Scientist: The target is a bacterial HicB family antitoxin from a type II toxin-antitoxin system, possibly just one domain of it. Our binder is a nanobody, numbered sequentially rather than by an antibody scheme.

Target: MIVPLSKVRLRQDEDGVWIAKSSLLPGCHAHGRDRGEATLRFQQAAKVHLEALLETGRPIPPAFRDKFILAA

Starting nanobody: QVQLVESGGGLVQAGASLRLSCAASGSGSSPYVLRMGWYRQAPGKQRELVAAINILYDSTNYADSVKGRFTISRDRAKNMVYLQMNSLKPEDTAVYYCNFLLYDPGRKENSWGQGTQVTVSS

Predicted structure:
């Protein structure tokens, strides 16, 4: 899992569609028929989002930086 | 800047095991590390990937020729990367290189160790 489940926010829109997003990864969201589908699709979208940041030379979001640095 | 120093190579007989170690140290700004791996180069051949750890996915990847025999691992606290090599064959004879793929926004760069010789006799 790219984003911890505790950091994934879920809401249901007026048409009954579930939307998943996270403040750890602004601009990334996914939709699903239920909470589970929205969450699964969000984890997949988050992976693609981070790959795109790395491919385009963008800064790594703060929440993910520690996993990439050498120990002090 | 990341400096890589390999150790653990040597001369062994076919069927033996060896464990290679790679010590990583940084100076100046801490670079991001996207991938840690081992490559090898036999005389007259191109350098080939042996094993790698993808840091984003925390997953491993192996050359087909070493699957089931070699295991890559790391000790994050000690900045060490290991290659456990079991059931060694003469075809595994090569200089083994530690490699890190470094990331600085706008650019990727490889850092290489000096290499450690592994020789497997029949």
């Amino acid at each position: 899992m790219i984003v911890p489940l505790s950091k994934v926010r879920l809401r249901q829109d007026e048409d009954g569609v579930w939307i998943a997003k996270s403040s750890l990864l602004p601009g990334c969201h996914a939709h699903g028929r239920d909470r589970g589908e929205a969450t699964l699709r969000f984890q997949q979208a988050a992976k693609v989002h981070l790959e795109a940041l790395l491919e385009t030379g963008r800064p790594i979001p703060p929440a993910f930086r520690d996993k990439f640095i050498l120990a002090a | 800047q990341v400096q890589l120093v390999e150790s653990g190579g040597g001369l062994v007989q076919a069927g033996a095991s060896l464990r290679l170690s790679c010590a990583a140290s940084g100076s100046g700004s801490s670079p991001y590390v996207l991938r840690m791996g081992w490559y090898r180069q036999a005389p007259g051949k191109q350098r080939e990937l042996v094993a790698a750890i993808n840091i984003l996915y925390d997953s491993t990847n192996y050359a087909d020729s070493v699957k089931g025999r070699f295991t890559i691992s790391r000790d994050r606290a000690k900045n060490m990367v290991y290659l456990q090599m079991n059931s060694l064959k003469p075809e595994d004879t090569a200089v083994y290189y530690c490699n890190f793929l470094l990331y600085d926004p706008g650019r990727k760069e490889n850092s290489w160790g000096q290499g450690t010789q592994v020789t497997v006799s029949s």

Where does it sit?

Colleague: Against the target's helical residues around L50, L54 and F68 and the neighboring loops, using all three CDRs and some framework. None of these nanobodies has been made or assayed, so every structure and outcome is a prediction.

Scientist: Call the best design so far the parent. What does Y32F+L56I+Y103D do?

Colleague: It underperforms in silico, with no reliable pose. In the parent, CDR1's Y32 rests on target I60, R65, F68 and I69, CDR2's L56 on L50 and F68, and CDR3's Y103 on L54, G57 and I60. Aspartate may suit that greasy surface poorly, but the three mutations can't be separated.

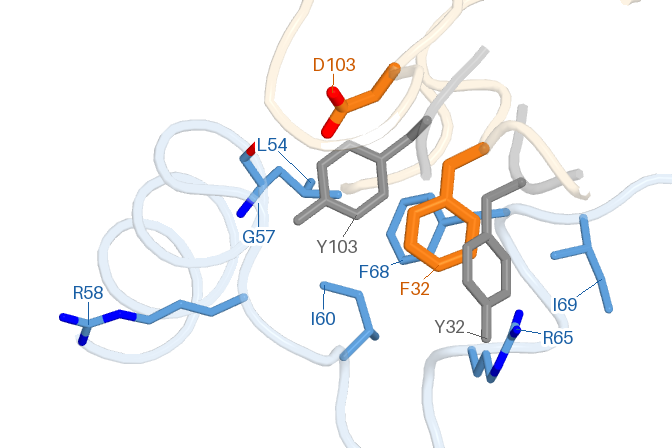
Y32F and Y103D near target L54, I60 and F68, with old side chains gray, new ones orange and target residues blue. These views use one predicted model apiece and draw its polar contacts as dashes; the text follows the consensus of the predictions, so the two can differ.

Scientist: And Y32K alone?

Colleague: Computed binding goes down sharply, and the pose becomes uncertain. Lysine probably fails to replace the ring's broad nonpolar face, and it brings positive charge toward target R65.

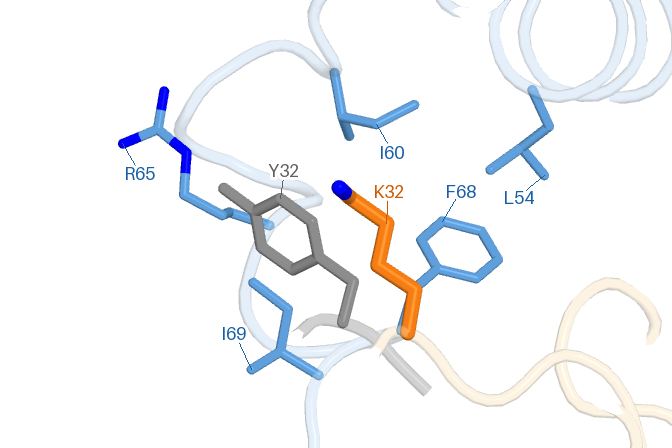
Y32K with target I60, R65, F68 and I69.

Scientist: What about L56P?

Colleague: It is predicted to diminish binding greatly, leaving no dependable pose. Besides packing, L56 hydrogen-bonds through its backbone to target K67. Proline lacks an amide hydrogen and restricts the backbone, so it may upset both roles.

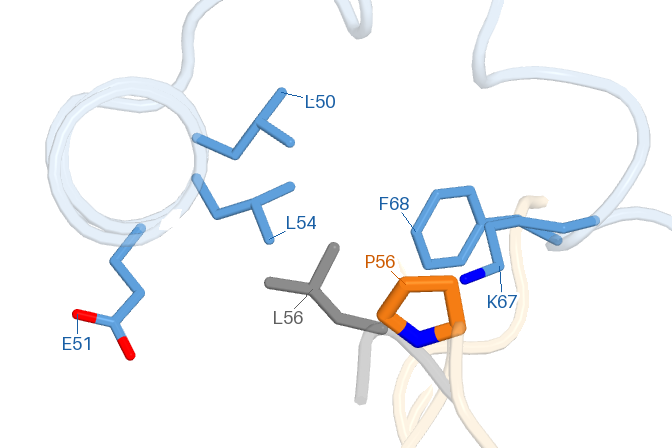
L56P overlaid on the parent's pose, near target L50, K67 and F68.

Scientist: How does G26T+L56I+Y103F fare?

Colleague: It outperforms in silico and becomes the parent. CDR1's T26 rests on target L70, which glycine only grazed, and nearby S30 gains contacts with I69 and L70. I56 trades target L50 and the K67 bond for K47, E51 and L54, keeping F68. F103 retains only L54, and binder G106 loses its backbone bond to target G57. The new packing may outweigh those losses, though no single mutation can take the credit.

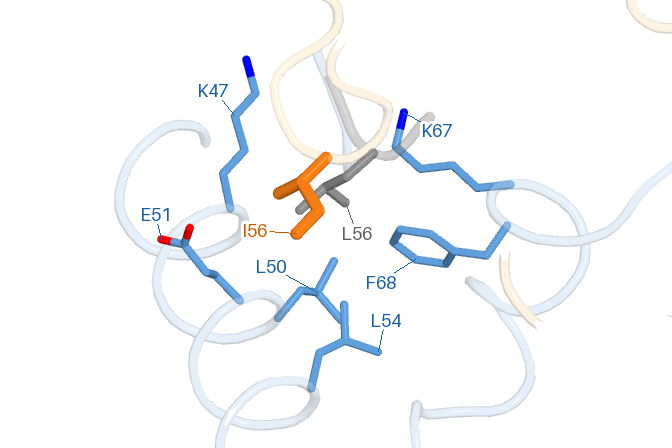
L56I among target K47, L50, E51, L54, K67 and F68.

Scientist: What happens with Y32H?

Colleague: Computed binding goes down. Histidine keeps target L54 and F68 but loses I60, R65 and I69. Its smaller, more polar ring seems unable to span the patch.

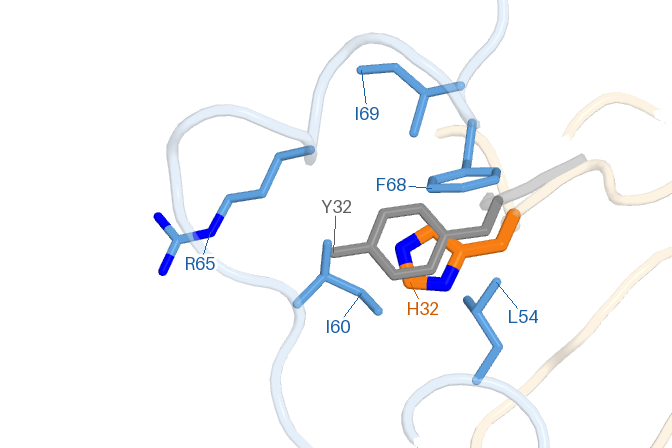
Y32H with target L54, I60, R65, F68 and I69.

Scientist: And Y32D+I55Y?

Colleague: The mutant underperforms badly in silico and has no trustworthy pose. Aspartate replaces the ring with a short, charged group, while tyrosine adds bulk where CDR2's I55 fits against target K67 and F68. Either could be responsible.

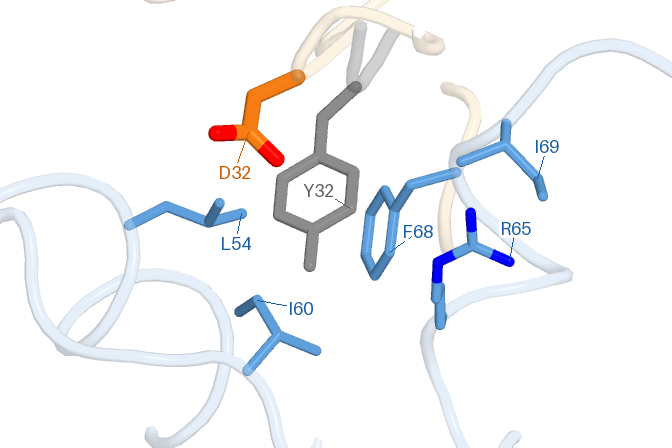
Y32D placed on the parent's pose, near target I60, R65 and F68.

Scientist: What does T26D+Y57R+F103S do?

Colleague: It is predicted to diminish binding. D26 hardly reaches target L70, and S30's contacts vanish. CDR2's Y57 had packed against target K47 and hydrogen-bonded to E51, whereas arginine puts a like charge beside K47. S103 and Y32 gain hydrogen bonds to the target backbone, apparently too little compensation.

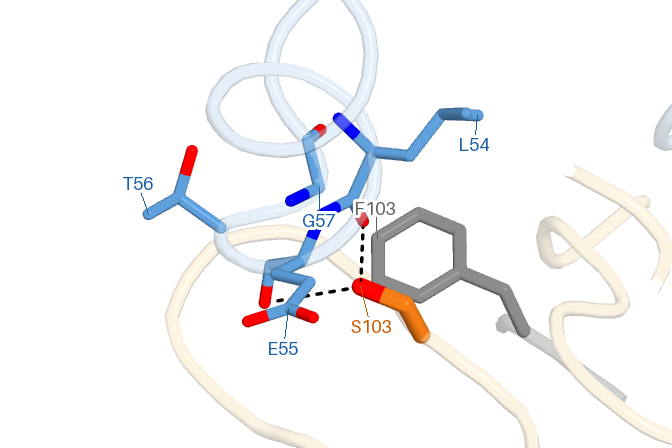
F103S beside target L54, E55, T56 and G57.

Scientist: How about Y32M?

Colleague: It underperforms in silico. Methionine holds target I60 and F68 but gives up L54, R65 and I69, and binder S30 loses its packing. That suggests hydrophobicity alone isn't enough here, and the ring's shape matters.

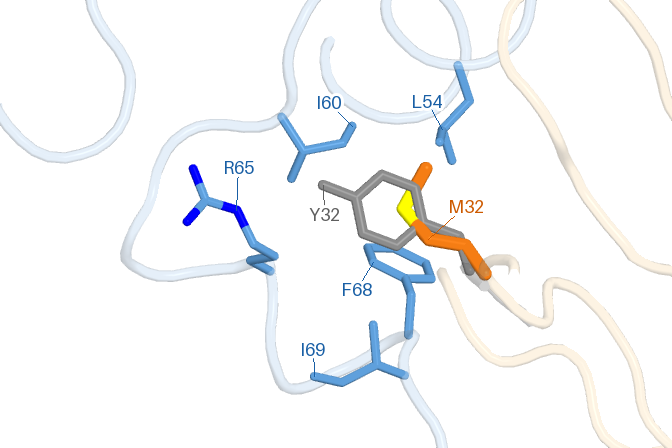
Y32M with target L54, I60, R65, F68 and I69.

Scientist: And D58Y, in CDR2?

Colleague: Computed binding drops. Aspartate forms a salt bridge with target K67. Tyrosine hydrogen-bonds to that lysine and also touches target I2, but the charge pair is apparently worth more.

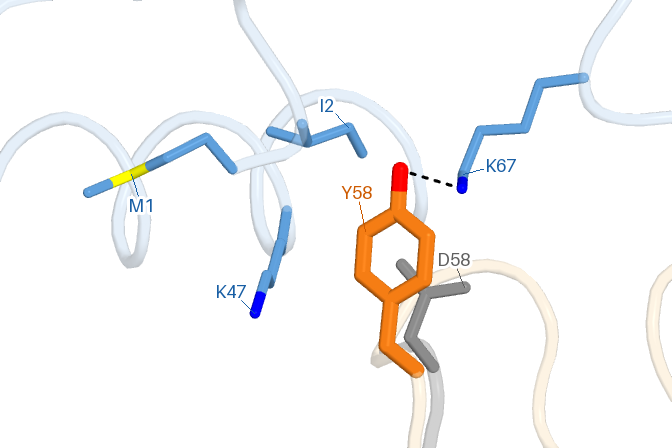
D58Y near target I2, K47 and K67.

Scientist: What comes of Y32M+I56D+K108H?

Colleague: A steep fall in computed binding, with no credible pose. Y32M is already unfavorable alone. In addition, aspartate puts a charge where I56 meets target L54 and F68, and mostly neutral histidine is unlikely to preserve the salt bridge from CDR3's K108 to target E55.

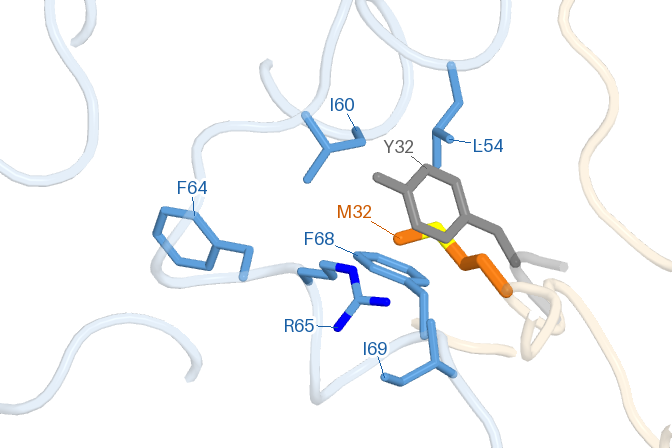
Y32M superimposed on the parent's pose, near target I60, F64 and F68.

Scientist: And S30V+I56D+Y57N?

Colleague: This mutant is predicted to diminish binding severely, and its placement is unresolved. S30 normally hydrogen-bonds to the backbone of target L70, while I56 and Y57 cover K47 and E51. Aspartate could repel E51 and asparagine offers little packing surface, but each mutation's share is unknown.

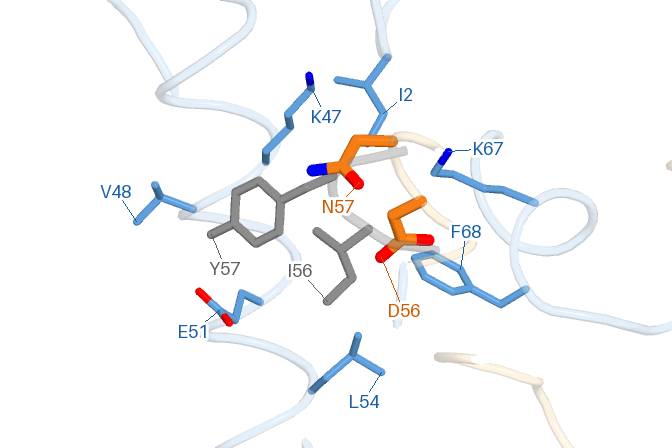
I56D and Y57N overlaid on the parent's pose, near target K47, E51 and L54.

Scientist: What about L34I+F103Y?

Colleague: The pair is predicted to boost binding, and both carry forward. In CDR1, I34 keeps target L54 but loses F68 in this model. The restored Y103 keeps L54 and adds packing and a hydrogen bond at the backbone of target G57. Its hydroxyl plausibly helps, although neither mutation is tried alone.

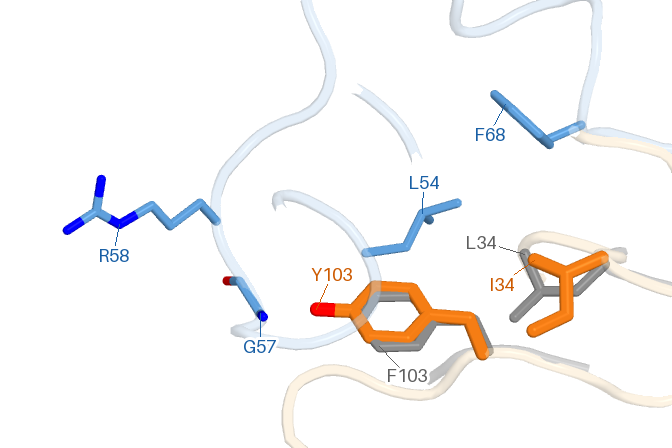
F103Y and L34I with target L54, G57, R58 and F68.

Scientist: How does I56V+Y57P do?

Colleague: Computed binding goes down a long way. The smaller valine reaches only target L50 and F68, and proline keeps K47 but loses E51. Binder I55 and D58 also lose their backbone bond and salt bridge to target K67, suggesting that CDR2 shifts.

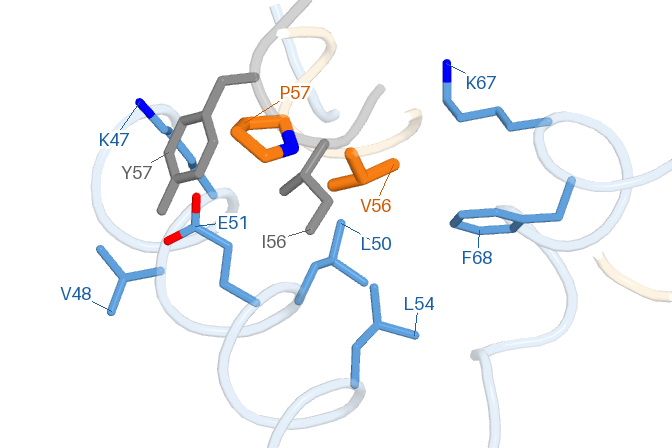
I56V and Y57P near target K47, L50, E51 and F68.

Scientist: And P31F+I56L+Y57L?

Colleague: It underperforms heavily in silico, without a convincing pose. CDR1's P31 only brushes target F68 and I69, so phenylalanine might crowd that spot, and L57 has no hydroxyl for target E51. Leucine at 56 is compatible with the starting pose, so it seems an unlikely sole cause.

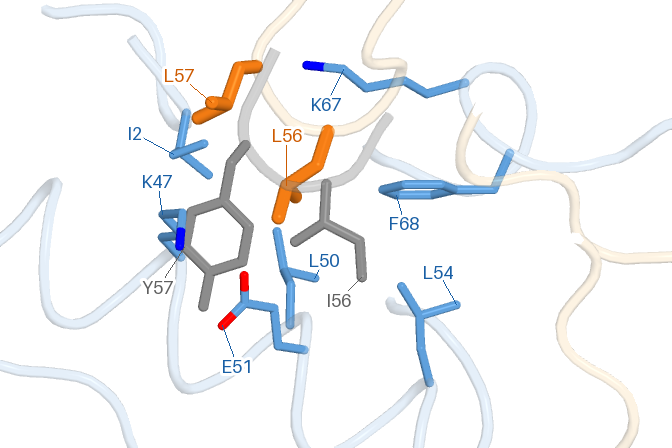
I56L and Y57L set on the parent's pose, near target K47, E51 and F68.

Scientist: What about P31G+Y57L+K108R?

Colleague: It is predicted to diminish binding substantially. L57 touches target I2 and K47 but loses the E51 hydrogen bond, and R108 doesn't sustain the salt bridge to E55. G31 makes as little contact as proline but may loosen CDR1, since S30 loses its hydrogen bond to target L70.

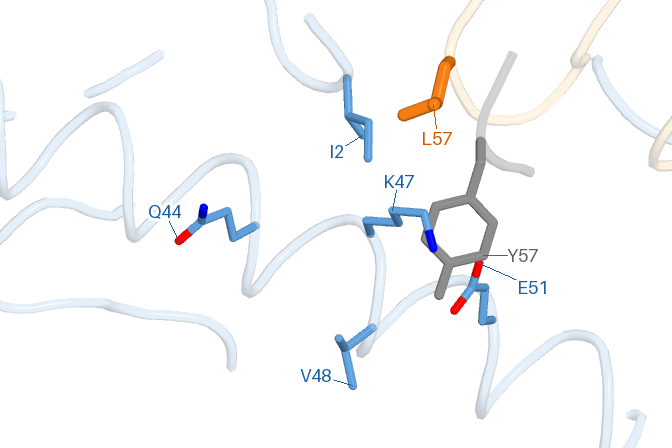
Y57L near target I2, K47 and E51.

Scientist: What does G106P do?

Colleague: Computed binding goes up, making this the parent. Glycine scarcely meets target G57, whereas proline packs against it. It may also stiffen CDR3 in a useful shape.

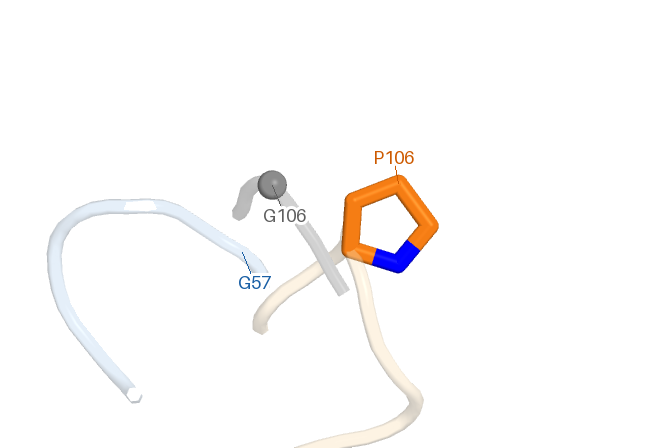
G106P beside target G57.

Scientist: And Y32K on this parent?

Colleague: It again underperforms by a wide margin in silico, with no settled pose. The changes elsewhere apparently can't make up for the ring's packing on target I60, R65, F68 and I69.

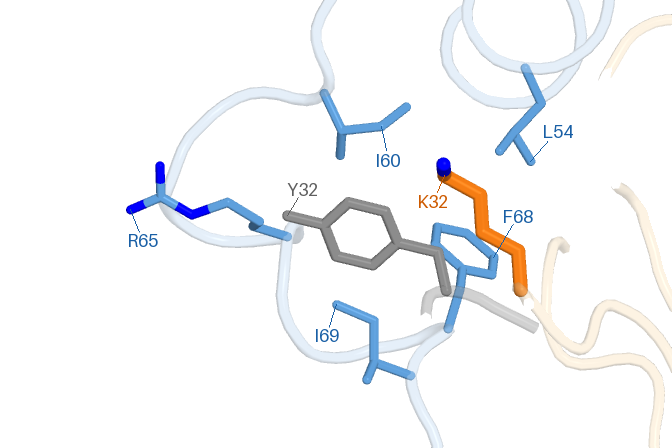
Y32K with target L54, I60, R65, F68 and I69.

Scientist: Which design comes out best overall?

Colleague: The one carrying G26T+L34I+L56I+G106P, with tyrosine back at 103. It far outperforms the start in silico, and its modelled interface is confident.

Final nanobody: QVQLVESGGGLVQAGASLRLSCAASTSGSSPYVIRMGWYRQAPGKQRELVAAINIIYDSTNYADSVKGRFTISRDRAKNMVYLQMNSLKPEDTAVYYCNFLLYDPPRKENSWGQGTQVTVSS

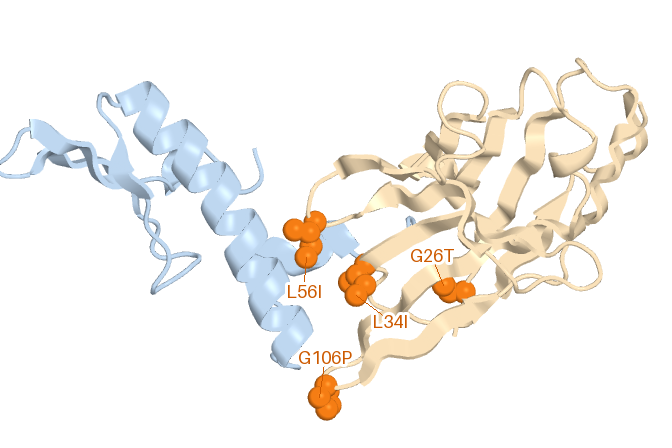
The final complex, with the target pale blue, the binder pale orange and side chains that differ from the start as orange spheres.

Scientist: So what does this target want from a binder?

Colleague: The predictions favor nonpolar cover for target L54, I60 and F68, from tyrosine at binder position 32 and branched hydrophobic residues at 34, 55 and 56. Around that core they favor Y57 hydrogen-bonding to target E51, D58 pairing with K67, and Y103 and P106 against the G57 loop. Binder S30, V33, I55, R76 and N79 supply hydrogen bonds along target D66 to A71.

The clearest things to avoid are lysine, histidine or methionine at 32, proline at 56 and tyrosine at 58. Aspartate in the core and replacements for Y57 also look unfavorable, though that evidence comes only from combined mutations.